Mutating a two-helix minibinder against a Brevundimonas acyl carrier protein

The target is an acyl carrier protein from an unclassified Brevundimonas, a member of the family of small proteins that carry growing acyl chains between enzymes.

Target sequence: MERETIYSEIKEYLVSAFDVPRDLITPEADLVEQLNLDSIDAIDLMVQLKEITGRKIEPDEFRGIRTIDDVLNLAQKKHAQG

The starting design is a 69-residue minibinder: SKREIFYVTAAEFLNIIQDILDEVEAEAAASGEDPKKAKKSALEIIRPKFRPLAKEKEAELEAAMEEEQ

Folding the sequences together gives this model.
Amino acid sequence: MERETIYSEIKEYLVSAFDVPRDLITPEADLVEQLNLDSIDAIDLMVQLKEITGRKIEPDEFRGIRTIDDVLNLAQKKHAQG
Amino acid sequence: SKREIFYVTAAEFLNIIQDILDEVEAEAAASGEDPKKAKKSALEIIRPKFRPLAKEKEAELEAAMEEEQ
């Protein structure tokens, strides 16, 4: 699955599920500081990421995530590793 | 900090919620229902149940940090 497709799916999910203004969603956007996601929102997003990649996200993998770009990197890594 | 509270809280609940949704998926498949739709519906029910628990955890961590001044 292409990175661009993953980005589009995540972006639409953030808008629809969390009412995040589309203008705030950029690869550099910090999930906490700029998008104001709380911990349950982040879990919801990780669950969506599992749907996209087919792979469960482990807590240690989430620890380093700060930005949308980090989420995309994780998604591509999970998808590629199978 | 706000970021540390975020990670600790998310880590506590992530596996629990994923396991619940895996079970929902298996039950939907067994009964011939759409697993993706069943998981979405379950998450909408689960979210308001877990959000207060996460808020409690966040409050505990925040209070502990304030006491360390």
């Amino acid at each position: 699955m292409e990175r661009e497709t993953i980005y589009s799916e995540i972006k639409e999910y953030l808008v629809s599920a969390f009412d995040v203004p589309r203008d705030l969603i950029t690869p550099e956007a910090d999930l906490v500081e700029q998008l104001n996601l709380d911990s349950i929102d982040a879990i919801d997003l990780m669950v969506q990421l599992k749907e996209i990649t087919g792979r469960k996200i482990e807590p240690d993998e989430f620890r380093g995530i700060r930005t949308i770009d980090d989420v995309l990197n994780l998604a591509q890594k999970k998808h590629a590793q199978g | 900090s706000k970021r540390e509270i975020f990670y600790v809280t998310a880590a506590e609940f992530l596996n629990i919620i994923q396991d619940i949704l895996d079970e929902v998926e298996a039950e939907a498949a067994a009964s011939g229902e759409d697993p993706k739709k069943a998981k979405k519906s379950a998450l909408e029910i689960i979210r308001p149940k877990f959000r207060p628990l996460a808020k409690e955890k966040e409050a505990e961590l925040e209070a502990a940090m304030e006491e360390e001044q």

The site centers on the target helix running from Ser39 to Glu51, together with the loop before it and the stretch from Lys56 to Arg66. It mixes nonpolar side chains, such as Ile40, Ile43, Val47, Pro59 and Phe62, with acidic and basic ones. Both binder helices lie against it. Every complex described here is a computed model, and every binding outcome is a prediction from those models, not a measurement. Each mutant is made from the best design so far and compared with it.

Mutant 1. R3F ranks about the same as the starting design. Near the beginning of the binder's first helix, Arg3 forms salt bridges with target Asp30 and Glu33 but also sits against the like-charged Arg66. Phenylalanine gives up both the attraction and the repulsion, and packs against those residues and Val32. Elsewhere, binder Glu4 and Lys55 pair with target Arg63 and Asp38. The gains and losses may simply cancel. Arg3 stays.

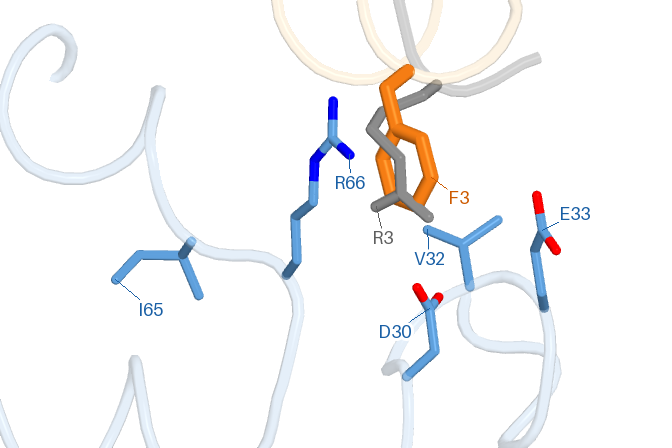
R3F beside target Asp30, Val32, Glu33, Ile65 and Arg66, with the old side chain in gray, the new one in orange and the target residues in blue. Each close-up shows one of several predicted models, with close polar atoms joined by dashes; the discussion ignores those that don't recur across predictions.

Mutant 2. A10S is predicted to be tolerated, with no real change. Ala10, in the first helix, rests on target Ser39 and Phe62. Serine keeps only the Phe62 contact, and its hydroxyl finds no hydrogen-bond partner on the target. The mutation is not kept.

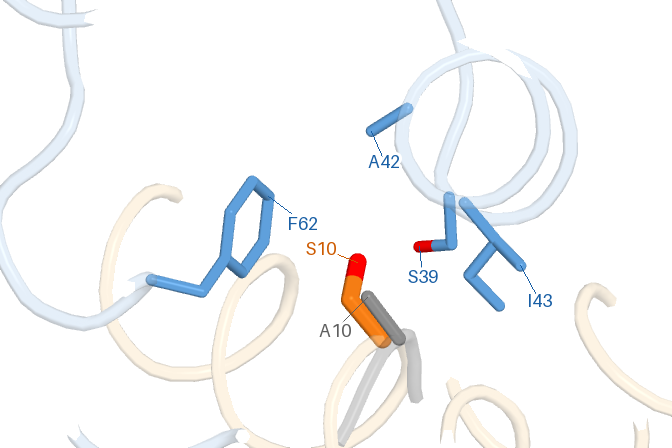
A10S with target Ser39, Ala42, Ile43 and Phe62.

Mutant 3. Q18Y is predicted to stabilize the complex. Gln18, farther along the first helix, touches target Lys56 and hydrogen-bonds to the backbone of Ile57. Tyrosine preserves both interactions, adds a hydrogen bond to the Met46 backbone and packs against Val47 and Lys50. A ring with a polar tip plausibly suits this spot, since it can cover valine and the hydrocarbon stems of the lysines while still satisfying backbone groups. The gain comes despite the loss of binder Asp19's salt bridge to Lys56 and of the contacts from binder Ala10 to Ser39 and Asn15 to Pro59. This becomes the best design so far.

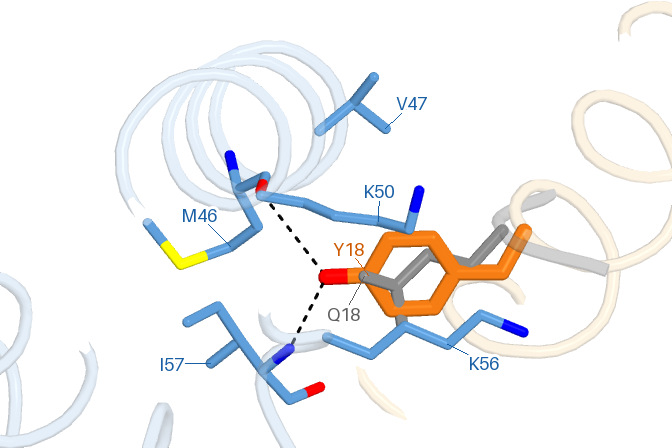
Q18Y with target Met46, Val47, Lys50, Lys56 and Ile57.

Mutant 4. With L21E, predicted affinity falls. Leu21 lies one helical turn beyond Tyr18 and covers target Val47. Glutamate abandons that contact for a salt bridge with Lys50, which also brings it near the negative charge of Glu51. Smaller contacts shift along the first helix. An ion pair beside a repelling charge seems a poor substitute for nonpolar packing, and Leu21 is retained.

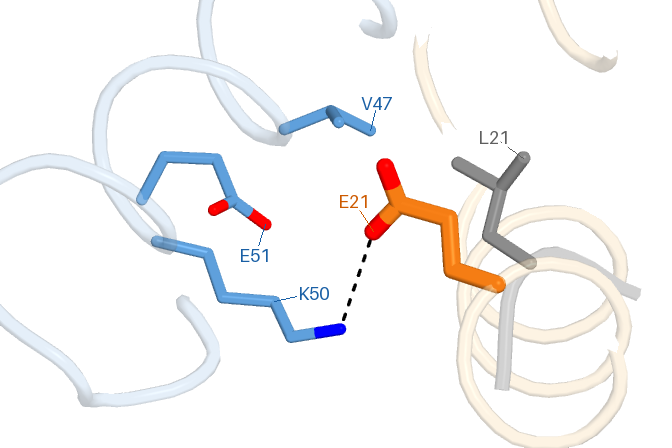
L21E with target Val47, Lys50 and Glu51.

Mutant 5. A10V ranks far better than the best design so far. With Tyr18 present, binder Ala10 touches only target Phe62, whereas valine reaches both Phe62 and Ser39. Binder Tyr7 also picks up Gly64, while Phe6 loses a backbone hydrogen bond to Ser39. The contact changes are modest for so large an effect. Since serine made no difference here, a reasonable inference is that valine's extra nonpolar bulk fills space that both smaller residues leave open. Val10 is carried forward with Tyr18.

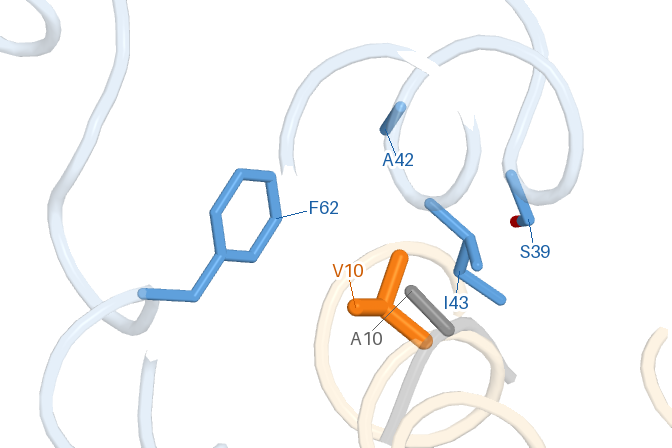
A10V with target Ser39, Ala42, Ile43 and Phe62.

Mutant 6. R47K is predicted to be advantageous. In the binder's second helix, Arg47 packs on target Ile40 and forms a salt bridge with Asp44. Lysine does both and also packs against Asp44. Binder Lys40 gains a hydrogen bond to target Tyr13, although binder Glu44 now lies close to the like-charged target Asp44. The slimmer cation may fit this acidic spot more snugly, but the contacts give no decisive reason. The best design so far now carries A10V+Q18Y+R47K.

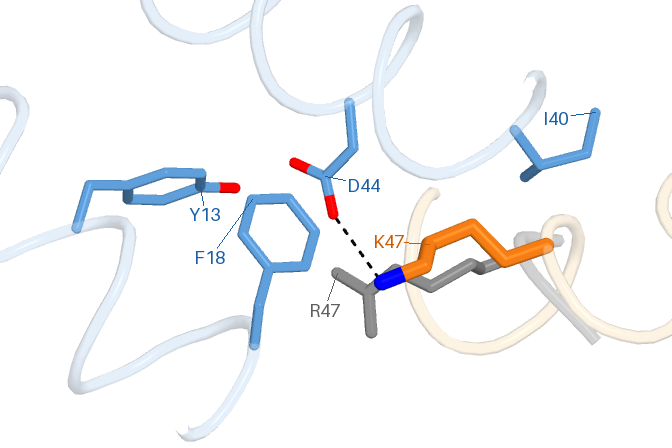
R47K with target Tyr13, Phe18, Ile40 and Asp44.

Mutant 7. Y7K is predicted to destabilize the complex. Tyr7, in the first helix, lies along target Phe62, Arg63, Gly64 and Ile65 and hydrogen-bonds to the Ile65 backbone. Lysine reaches only Phe62 and Arg63, and its hydrogen bond goes to the Arg63 backbone. The flexible chain covers less of this stretch than the ring and brings positive charge toward an arginine, either of which could account for the loss. Tyr7 stays.

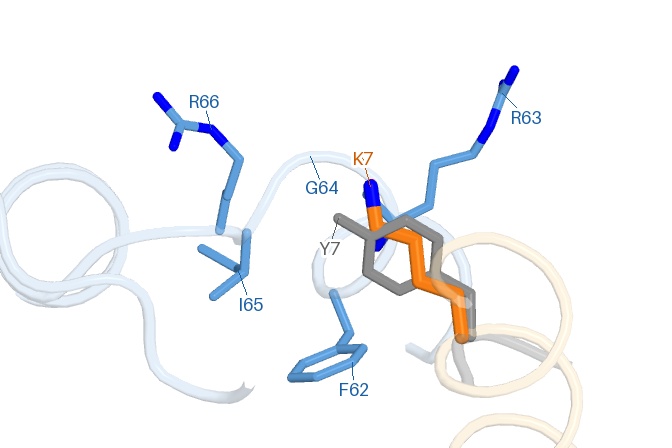
Y7K with target Phe62, Arg63, Gly64, Ile65 and Arg66.

Mutant 8. V8E leaves the ranking essentially unchanged. Binder Val8 only grazes target Arg63, and glutamate turns that into a salt bridge. The charges match, but an ion pair at the edge of an interface competes with water and often yields little. The mutation is not adopted.

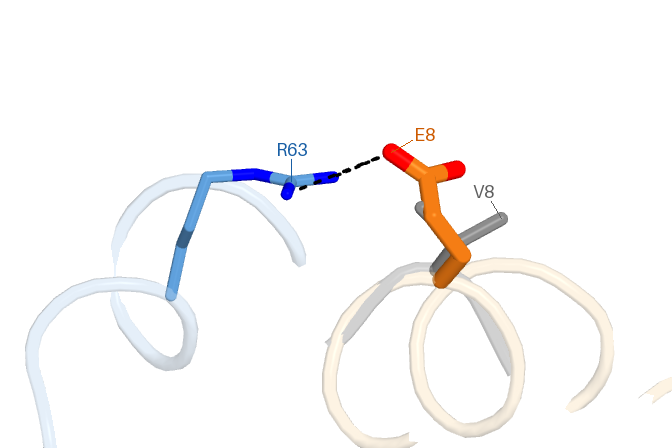
V8E with target Arg63.

Mutant 9. E67A is predicted to be neutral. Position 67 is near the end of the second helix, where neither glutamate nor alanine makes a lasting contact with the target. There is no interaction to gain or lose, and the best design so far is unchanged.

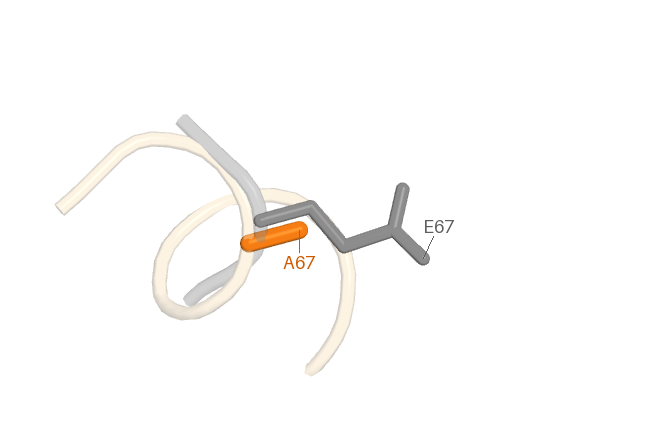
E67A, with no target residue near enough to be drawn.

Mutant 10. Predicted affinity holds steady with K55R. Both residues put a positive charge on the binder's second helix, but in this background neither engages the target consistently. Unlike position 47, this position shows no preference between the two cations. Lys55 remains.

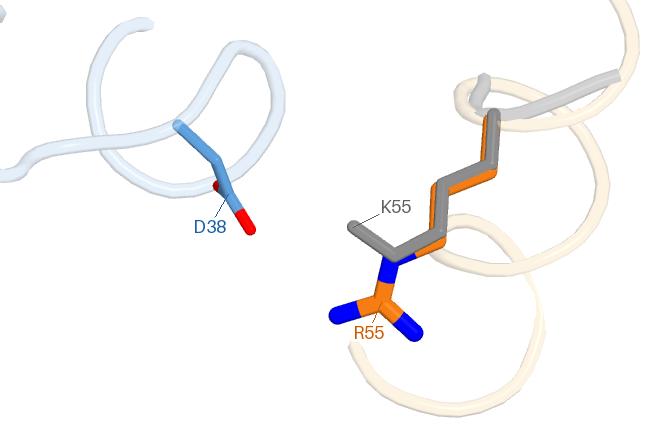
K55R with target Asp38.

Mutant 11. T9Q ranks level with the best design so far. Thr9, in the first helix, packs against target Ser39. Glutamine keeps that contact and adds a hydrogen bond, but binder Glu58 loses its own hydrogen bond to the same serine. Binder Val10 also comes to touch Ile43. Ser39 appears merely to change partners, and Thr9 is kept.

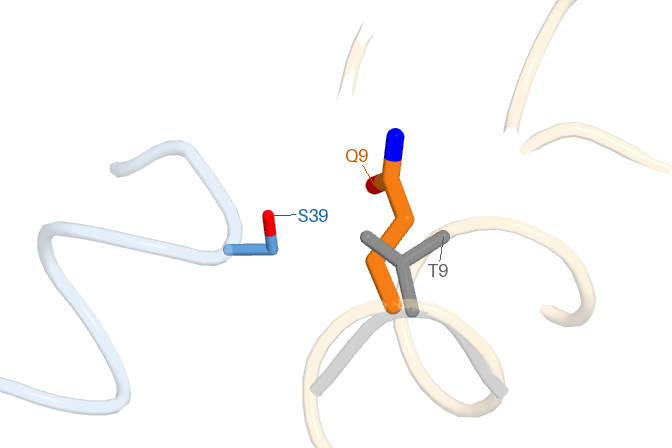
T9Q with target Ser39.

Mutant 12. I17A is predicted to be damaging. Ile17, in the first helix, packs against target Ile43, which alanine can hardly reach. Binder Ala11 gains a contact with Pro59, and the hydrogen bond from binder Lys40 to target Tyr13 disappears. The likeliest cost is the nonpolar cover removed from Ile43. The mutation is dropped.

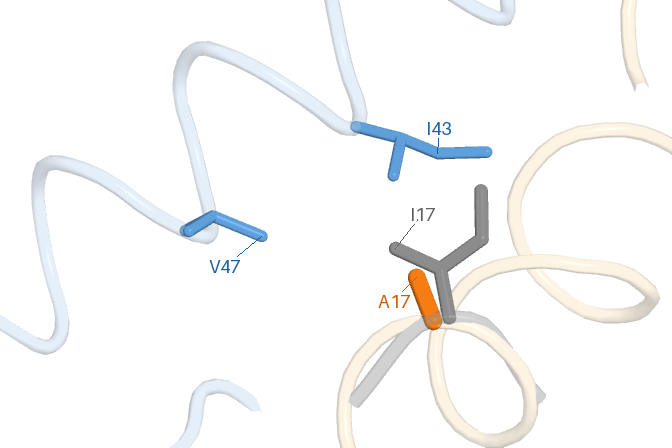
I17A with target Ile43 and Val47.

Mutant 13. L14W ranks far worse. Leu14 sits in the middle of the first helix, against target Ile43 and Pro59. Tryptophan leaves Ile43, spreads over Met46, Ile57, Glu58, Pro59 and Phe62, and hydrogen-bonds to the Ile57 backbone. Binder Tyr18 loses its own bond to that backbone and its packing on Lys50, though it now bonds to the Met46 backbone. Binder Asn15 comes off Pro59. The indole touches more of the target, but it is probably too large for this space and displaces a well-placed neighbor. Leu14 stays.

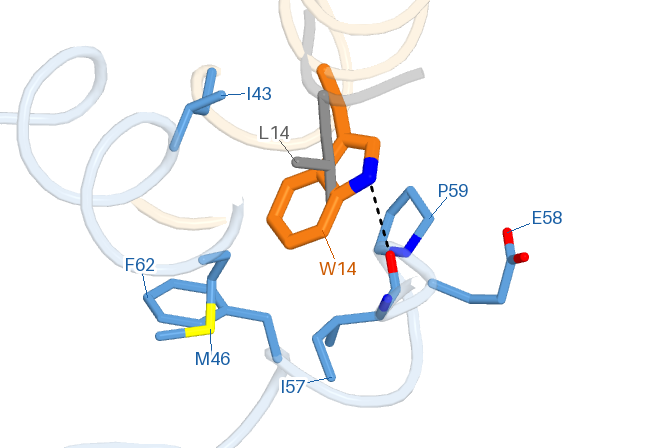
L14W with target Ile43, Met46, Ile57, Glu58, Pro59 and Phe62.

Mutant 14. K36L is predicted to be tolerated, without benefit. Lys36, early in the second helix, just brushes target Glu51. Leucine packs against it, but a carboxylate offers little to a nonpolar side chain. The bond from binder Lys40 to target Tyr13 is lost again, this time with no evident penalty, so it may be dispensable. Lys36 is retained.

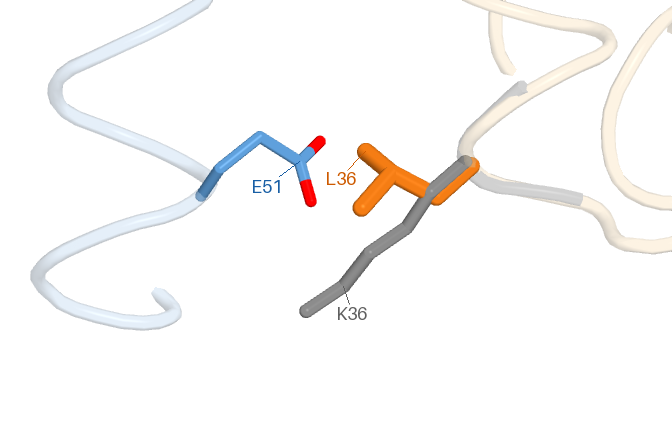
K36L with target Glu51.

Mutant 15. E4W makes no appreciable difference to predicted affinity. Glu4, near the start of the first helix, forms a salt bridge with target Arg63, while tryptophan finds no stable contact. Taken with V8E, this suggests that pairing with Arg63 is worth little, whether added or removed. The mutation is not carried forward.

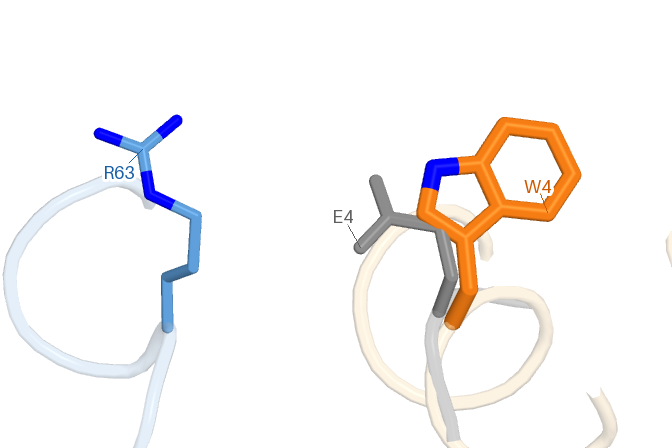
E4W with target Arg63.

Mutant 16. Predicted affinity falls with F13W. At this position in the first helix, both phenylalanine and tryptophan only skim target Ile43. Elsewhere, binder Phe50 loses its packing on target Ile40, and binder Arg3 its packing on Arg66. The larger ring may disturb how the binder's helices sit together, but the direct contacts do not explain the result. Phe13 stays.

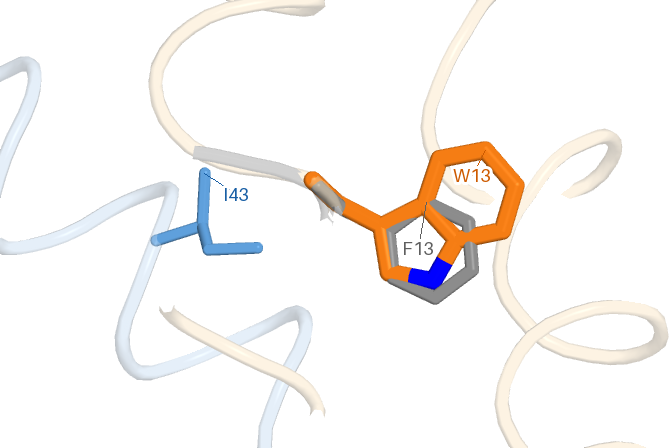
F13W with target Ile43.

Mutant 17. I17F ranks about the same as the best design so far. Phenylalanine maintains the packing on target Ile43 and extends to Ile40, while binder Phe50 loses its contact with Ile40. Alongside I17A, this implies that position 17 needs enough nonpolar bulk to reach Ile43 but gains nothing from more. Ile17 is kept.

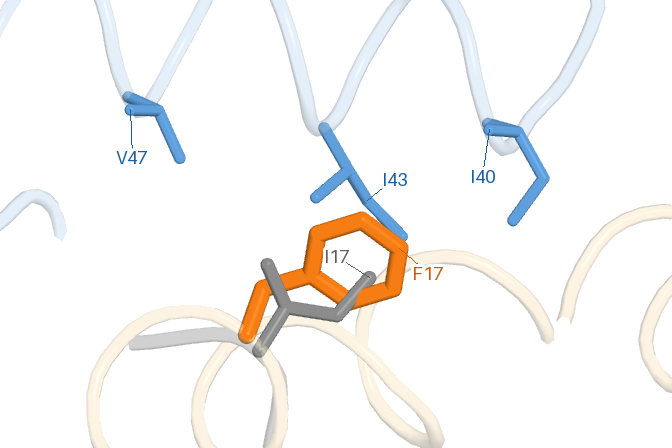
I17F with target Ile40, Ile43 and Val47.

The best design overall is A10V+Q18Y+R47K. It ranks far better than the starting design, and its interface is predicted with confidence.

Final sequence: SKREIFYVTVAEFLNIIYDILDEVEAEAAASGEDPKKAKKSALEIIKPKFRPLAKEKEAELEAAMEEEQ

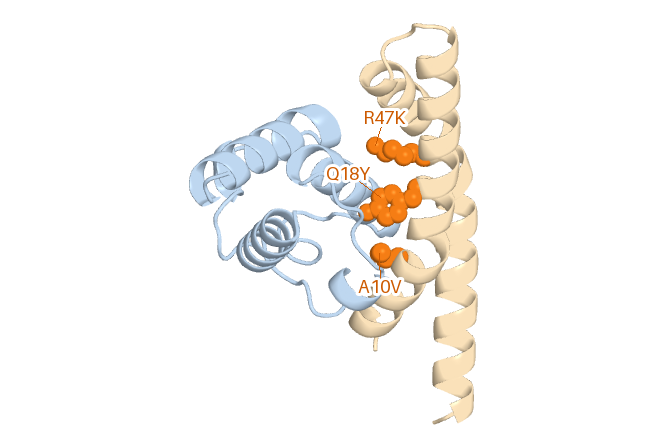
The whole final complex, with the target in pale blue, the binder in pale orange and the side chains that differ from the start as orange spheres.

For this target, the predictions favor a first helix that lays well-fitted nonpolar and aromatic side chains across Ile43, Val47, Pro59 and Phe62. Binder position 10 does best with valine, which spans target Ser39 and Phe62. Position 14 favors leucine over tryptophan, position 17 takes isoleucine or phenylalanine against Ile43, and position 21 favors leucine on Val47. Tyrosines at binder positions 7 and 18 flank this core, each combining broad packing with a hydrogen bond to the target backbone.

On the second helix, the models prefer lysine to arginine at position 47, opposite target Asp44. Binder Arg51 pairs with target Asp38 and Asp41, and Lys39 with Glu51, although no mutant tests either. Changes at binder positions 3, 4, 8, 9, 36, 55 and 67 have little predicted effect, even when they add or remove a salt bridge.

The predictions argue against charged replacements for Tyr7 or Leu21, against shrinking Ile17 to alanine, and against tryptophan at position 13 or 14. They favor side chains that fill the available space while leaving their neighbors' interactions intact.